User: The target is a DUF3568 family protein from Francisellaceae.

Target sequence: MKNMKILTLCLITALVLSACSNNSSLAEDLNSTSKSVVNFINGIFSAEIDNTSVQSVYNATKLALNNNGNYDIKKSDIKDGYAEISGIVKSNKDPFEIKMIKSNNDIINMYIKIGTFGDKQASVNLLSDVRNILGL

Starting nanobody, numbered sequentially along the chain: QVQLVESGGGLVQAGGTLKLSCAASGSDFYALIMAWYRQAPGKQRELVASISIFDDIYYADSVKGRFTISKDNAENTLYLRMNSLKPEDTAVYYCKAIVLSRGRFLDYWGQGTQVTVSS

Folding the sequences together gives this model.
């Protein structure tokens, strides 16, 4: 199942990000202070998307957010090697923020924070939708 | 490779002000999670303040209201403005950057800058 393989890759990427955040010395220091600070570090989800451009990921992300229907885009911007989309989750009025940054040749790092403390499932679902639109 | 160079430390009287700078190179500054740490003699290194890729800011309770973390993306520089300095703030201050690379967070440290607050 092509969708199962794509979803598996997104989940693996999300799990690696969460594990790396928990293993970072900054994440450990924040964990020793308060729960709200821990959620700040753990709420950032990311993935690498190969064989694409900042423009393509930016367009796919806007389409994915609009097709979902639960996101109200308030700001979007794209420039050399960088793009940003932010706004409000309609269902609960929480903010969302997405950054797309060119890393190396044809690799885009995508960073997602949905909600004040991060929503893992919503982030995984968005990544899956973006990959599907890109034909990955 | 991210390279970090701190500056702005020195000797200051209690109640004084210092502004630390951390110049970053070798990666897109927008993608860095950045923090200030400090280490007093005989103590473990402790987190002072951090700023996320999404500009979410954390301060340790001991510095809240006195210290201000900020960054300048055009200059690729992280700042720590320290007001109302106390002798307890005497430490080596370190800049830290965290970057996502190939699915992992990688940590980078500066060499540190000494801050000494005299009574």
């Amino acid at each position: 199942m092509k969708n199962m393989k794509i979803l598996t890759l997104c989940l693996i990427t999300a799990l690696v990000l969460s594990a790396c955040s928990n293993n970072s010395s900054l994440a450990e220091d924040l964990n020793s202070t308060s729960k709200s600070v821990v959620n700040f570090i753990n709420g950032i989800f990311s993935a690498e998307i190969d064989n694409t451009s900042v423009q393509s990921v930016y367009n796919a992300t806007k389409l994915a957010l609009n097709n979902n229907g639960n996101y109200d885009i308030k700001k979007s911007d794209i420039k050399d090697g960088y793009a940003e989309i932010s706004g409000i989750v309609k269902s609960n009025k929480d903010p969302f923020e997405i950054k797309m940054i060119k890393s190396n040749n044809d690799i885009i790092n995508m960073y997602i924070k949905i909600g004040t403390f991060g929503d893992k499932q919503a982030s995984v679902n968005l990544l899956s939708d973006v990959r599907n639109i890109l034909g990955l | 490779q991210v390279q970090l160079v701190e500056s702005g430390g020195g000797l200051v009287q209690a109640g004084g002000t210092l502004k630390l700078s951390c110049a970053a190179s070798g990666s897109d500054f927008y993608a860095l999670i950045m923090a200030w740490y400090r280490q007093a003699p005989g103590k473990q290194r402790e987190l002072v303040a951090s700023i996320s890729i999404f500009d979410d800011i954390y301060y340790a309770d001991s510095v809240k209201g006195r210290f201000t973390i900020s960054k300048d993306n055009a200059e690729n520089t992280l700042y720590l403005r320290m007001n109302s300095l106390k002798p307890e703030d005497t430490a080596v201050y370190y800049c830290k950057a965290i970057v996502l690379s190939r699915g992992r967070f990688l940590d980078y440290w500066g060499q540190g800058t000494q801050v000494t607050v005299s009574s």

Expert: All structures and binding effects here are computed, and would need experiments to confirm them.

User: What does S52T in the binder's CDR2 do?

Expert: It is predicted to strengthen binding greatly. Serine lies against target F40, whereas threonine meets I44 in a shifted pose. Binder L32 gains target I44 and Y111, and binder F105 gains I41, although binder F54 loses I112. The added methyl group probably favors a closer fit to this hydrophobic patch. This variant becomes the running best.

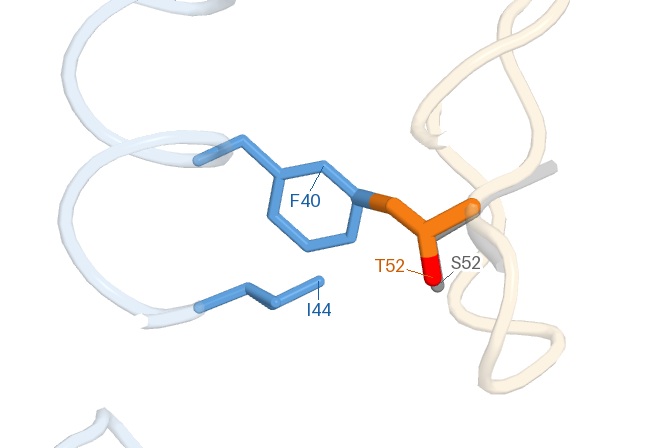
S52T with target F40 and I44, showing the old side chain in gray, the new one in orange and target residues in blue. Each close-up shows one of several predicted models, with close polar atoms joined by dashes; a bond that most other predictions lack is treated as absent in the text.

User: How about L32H in CDR1 with S101R in CDR3?

Expert: The pair is predicted to weaken binding. Leucine touches target I41, I44 and Y111, while histidine keeps only I44 and adds a hydrogen bond to S46. Position 101 grazes target E48 either way. The pose moves, separating binder Y30, I53 and L100 from target Y82, K99 and Y111, respectively. A polar ring may suit the patch less well, but either mutation could be responsible.

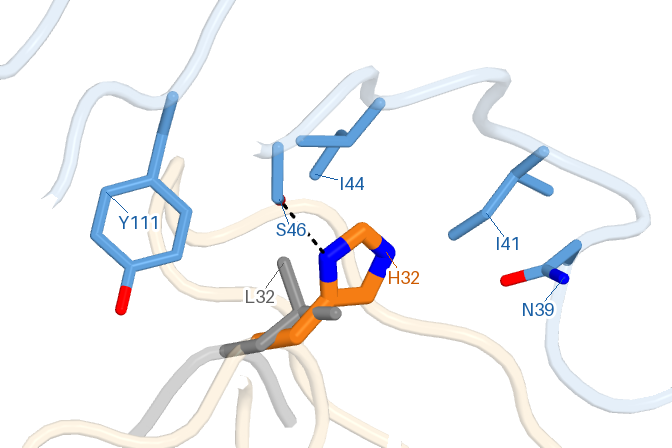
L32H with target N39, I41, I44, S46 and Y111.

User: What happens with Y30V and L32Y, both in CDR1?

Expert: Together they are predicted to be very damaging. Valine keeps target I101 but no longer reaches Y82, and tyrosine at 32 makes no stable contact where leucine did. In the altered pose, binder R102 forms a salt bridge with target E48 and binder A31 meets Y111. However, binder F54 loses target I98, and binder L100 loses E48 and its backbone hydrogen bond to N109. The gains apparently cannot offset the losses.

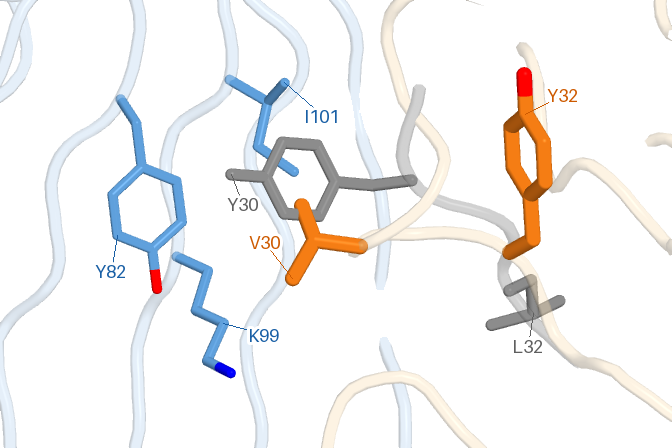
Y30V and L32Y with target Y82, K99 and I101, the old binder laid onto the new pose.

User: And F105N in CDR3?

Expert: A large weakening of binding is predicted. Phenylalanine rests against target I41 and S46, and with asparagine the binder has no reliable placement. A small polar amide is probably a poor substitute for a nonpolar side chain here.

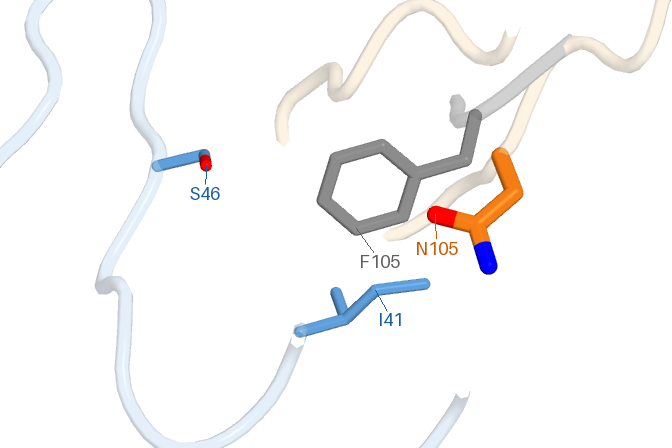
F105N laid onto the earlier pose, with target I41 and S46.

User: What about R102I in the same loop?

Expert: This is predicted to be highly damaging. R102 makes a backbone hydrogen bond to target E48, and the isoleucine variant yields no trustworthy complex. Isoleucine still has a backbone, so the cause may be its branching, which could distort the loop, or the loss of positive charge near E48.

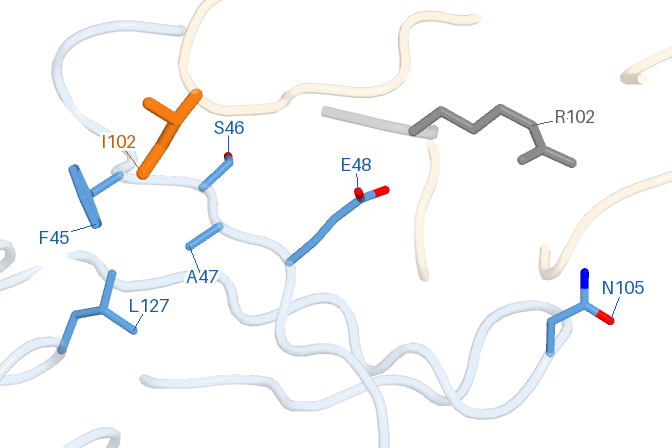
R102I laid onto the earlier pose, with target F45, S46, A47, E48, N105 and L127.

User: How does L32F fare alongside F105D?

Expert: The combination is predicted to weaken binding sharply. Both original residues touch target I41, and after the changes the binding geometry is uncertain. A bulkier ring at 32 might crowd the patch, and a charge at 105 might be poorly accommodated, but their effects cannot be separated.

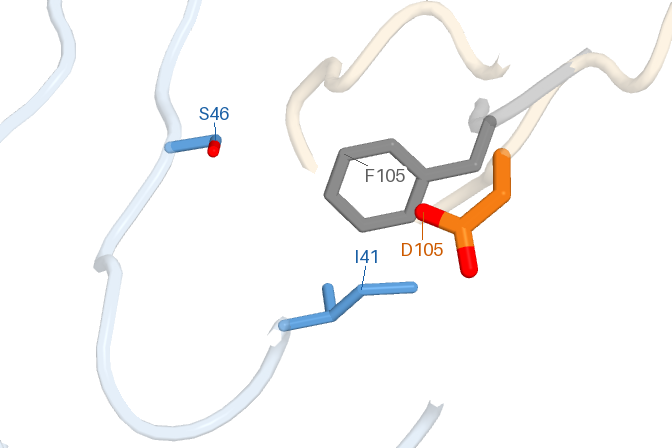
F105D laid onto the earlier pose, with target I41 and S46.

User: What does S101N do by itself?

Expert: It is predicted to be very damaging. Both residues only brush target E48, so their own contacts don't explain it. The pose shifts, and neighboring binder L100 loses its packing and backbone hydrogen bond with target N109. Position 101 may therefore matter through the shape of CDR3.

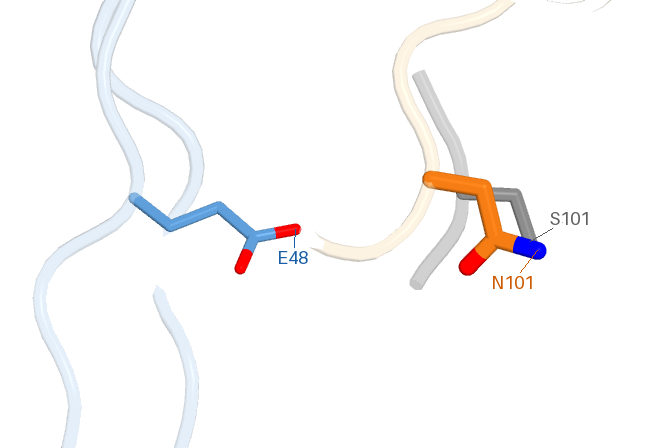
S101N with target E48, the old binder laid onto the new pose.

User: And G103Q, further along CDR3?

Expert: Binding is predicted to weaken. Glycine makes a backbone hydrogen bond to target E48, while glutamine holds no lasting contact. Binder L100 also lets go of target N109 and Y111, and binder I53 stops packing against K99. The loop may need a backbone shape that glycine adopts most easily.

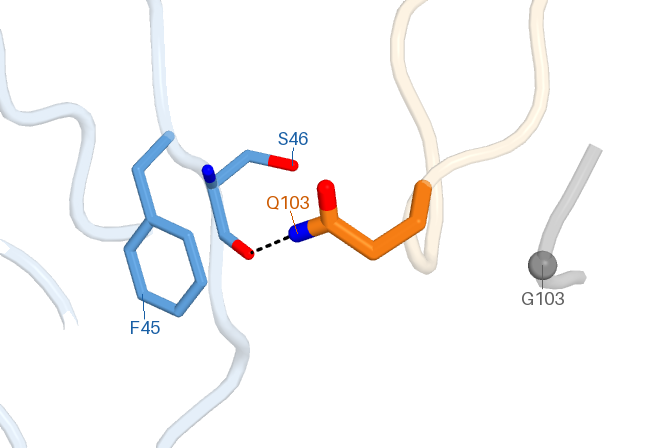
G103Q with target F45 and S46, the old binder laid onto the new pose.

User: What is the effect of F54W in CDR2?

Expert: The mutation is predicted to be severely damaging. F54 nestles among target I44, E97, I98, K99, Y111 and K113, where the aliphatic parts of the charged side chains can also contribute packing. Tryptophan gives no dependable pose, suggesting that the site is particular about shape and that aromaticity is not enough.

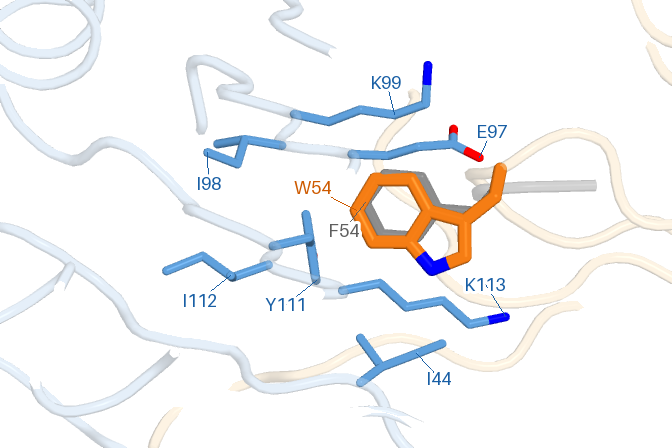
F54W with target I44, E97, I98, K99, Y111, I112 and K113.

User: What if position 103 changes through G103E?

Expert: That is predicted to weaken binding greatly. Glycine's backbone bond to target E48 gives way to an unresolved binding mode. As with glutamine, a side chain may disturb the loop, and repulsion from E48 could explain the heavier penalty.

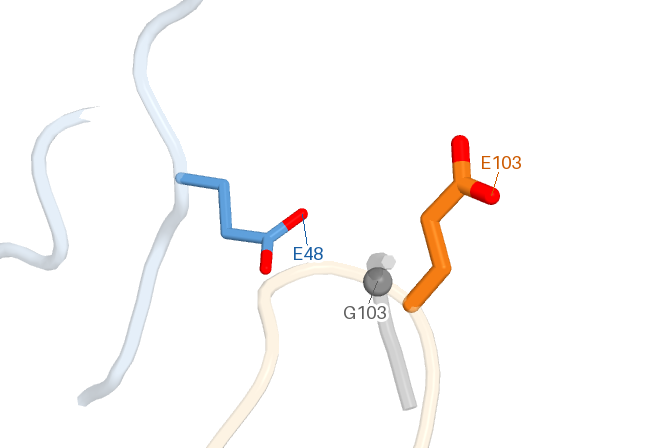
G103E laid onto the earlier pose, with target E48.

User: How about F54E together with S101R?

Expert: The pair is predicted to be strongly damaging. It replaces both the ring lodged beside target I44 and Y111 and the serine near E48, and no convincing arrangement emerges. Losing the ring is a plausible cause, though this variant does not isolate it.

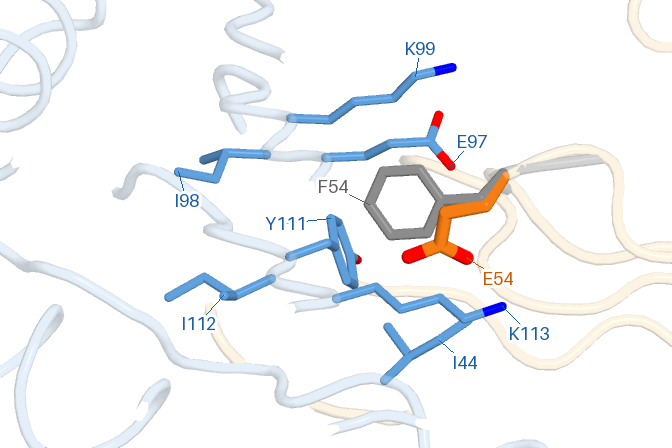
F54E laid onto the earlier pose, with target I44, E97, I98, K99, Y111, I112 and K113.

User: And F54R?

Expert: Arginine is predicted to weaken binding substantially, leaving the binder without a credible pose. Although target E97 is nearby, so are K99 and K113, and a flexible, charged side chain probably cannot reproduce the phenyl ring's packing.

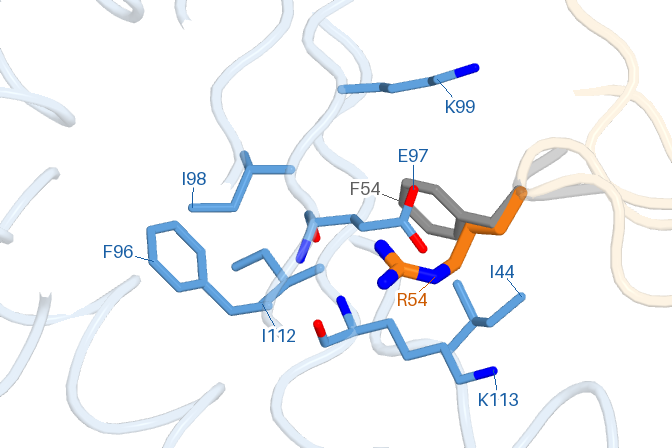
F54R laid onto the earlier pose, with target I44, F96, E97, I98, K99, I112 and K113.

User: What do F54V and L100A do together?

Expert: They are predicted to be very damaging, and the complex becomes ill defined. Besides shrinking the ring at 54, they trim the CDR3 leucine that lies across target S46, A47, E48, N109 and Y111. Both replacements are nonpolar, so lost packing volume is a likely cause, with each one's share unknown.

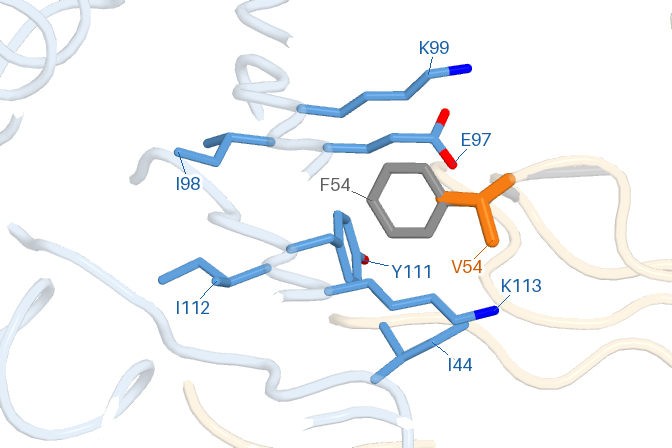
F54V laid onto the earlier pose, with target I44, E97, I98, K99, Y111, I112 and K113.

User: What about F54E alone?

Expert: It is predicted to weaken binding heavily even without S101R, and again no pose is reliable. Target K99 and K113 might attract glutamate, but evidently not enough to replace the ring's packing. All the substitutions at 54 point toward a site that fits phenylalanine closely.

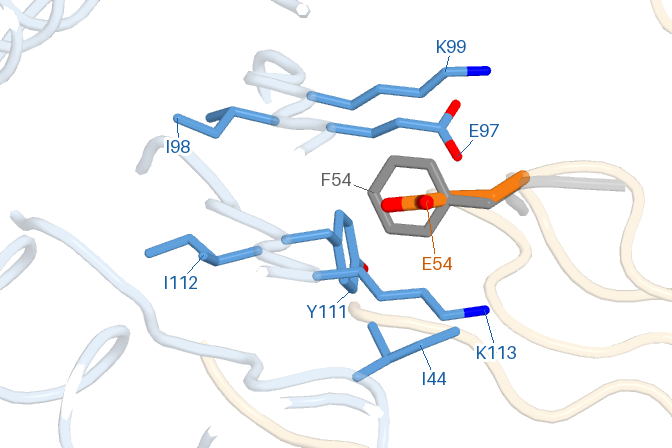
F54E laid onto the earlier pose, with target I44, E97, I98, K99, Y111, I112 and K113.

User: And S101R alone?

Expert: It is predicted to be damaging, though less so than S101N. Like serine, arginine hardly reaches target E48. The pose moves and binder Y30 loses target Y82, again suggesting an indirect effect. The earlier setback with L32H therefore cannot be assigned to histidine alone. The running best still carries only S52T.

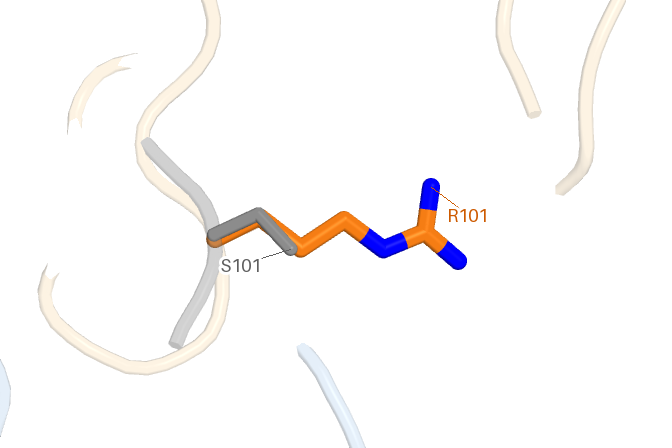
S101R, with the old binder laid onto the new pose and no target residue close enough to draw.

User: What comes of Y58E in CDR2 with L106R in CDR3?

Expert: The pair is predicted to be advantageous. Neither position touches the target consistently, before or after, so direct contacts don't explain the gain. The pose does shift, perhaps through changes in surface charge or loop support, but neither mutation can be credited separately. Both join S52T in the running best.

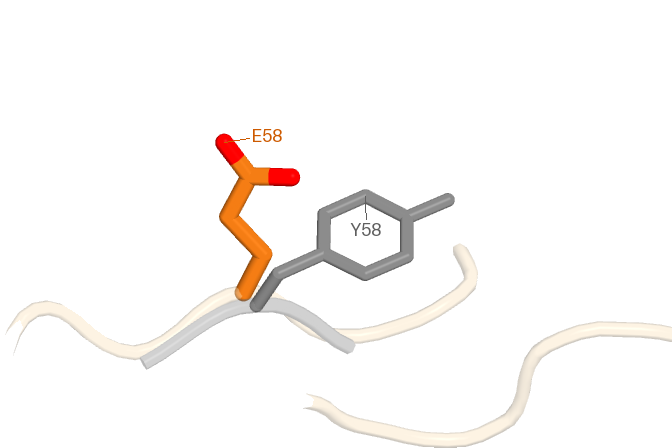
Y58E, with no target residue close enough to draw.

User: What does F105L do in that background?

Expert: It is predicted to strengthen binding. Phenylalanine here touches target N39, I41 and S46, whereas leucine settles against V38, and binder I33 gains contact with target I41. Unlike asparagine or aspartate, leucine keeps the position nonpolar, and its smaller size may let the neighboring surfaces fit better. It is kept in the running best.

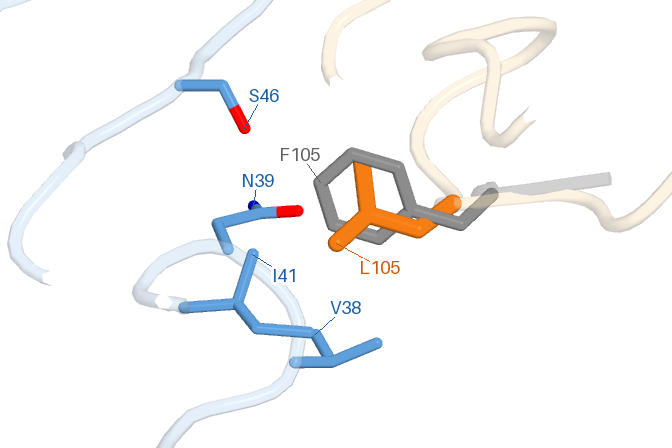
F105L with target V38, N39, I41 and S46.

User: Which design is best overall, and what does this target want from a binder?

Expert: The best carries S52T, Y58E, F105L and L106R. It has a confidently modelled interface and is predicted to bind much more strongly than the starting nanobody.

Final sequence: QVQLVESGGGLVQAGGTLKLSCAASGSDFYALIMAWYRQAPGKQRELVASITIFDDIEYADSVKGRFTISKDNAENTLYLRMNSLKPEDTAVYYCKAIVLSRGRLRDYWGQGTQVTVSS

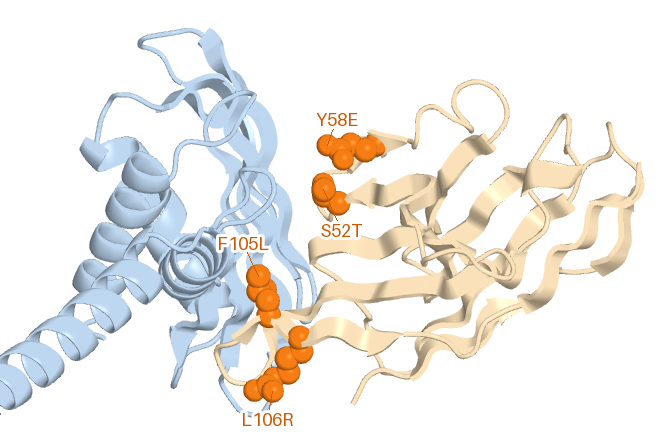
The final complex, with the target in pale blue, the binder in pale orange and the side chains that differ from the start as orange spheres.

The predictions favor well-fitted nonpolar contacts on the target's V38, I41 and I44 loop and the adjoining strands. On the binder, that means phenylalanine at 54, threonine at 52 and leucine at 105. L32, L100 and Y30, which covers target Y82 and I101, also look worth keeping, although they change only in paired mutations.

Polar contacts complete the modelled interface. Binder D56 forms a salt bridge with target K113, and backbone hydrogen bonds link binder I53 to K99, L100 to N109, and R102 and G103 to E48. The predictions favor keeping binder S101, R102 and G103, probably to preserve the shape of CDR3, with E58 and R106 retained as a pair. They disfavor resizing or charging position 54, making 105 polar, enlarging 101 or giving 103 a side chain.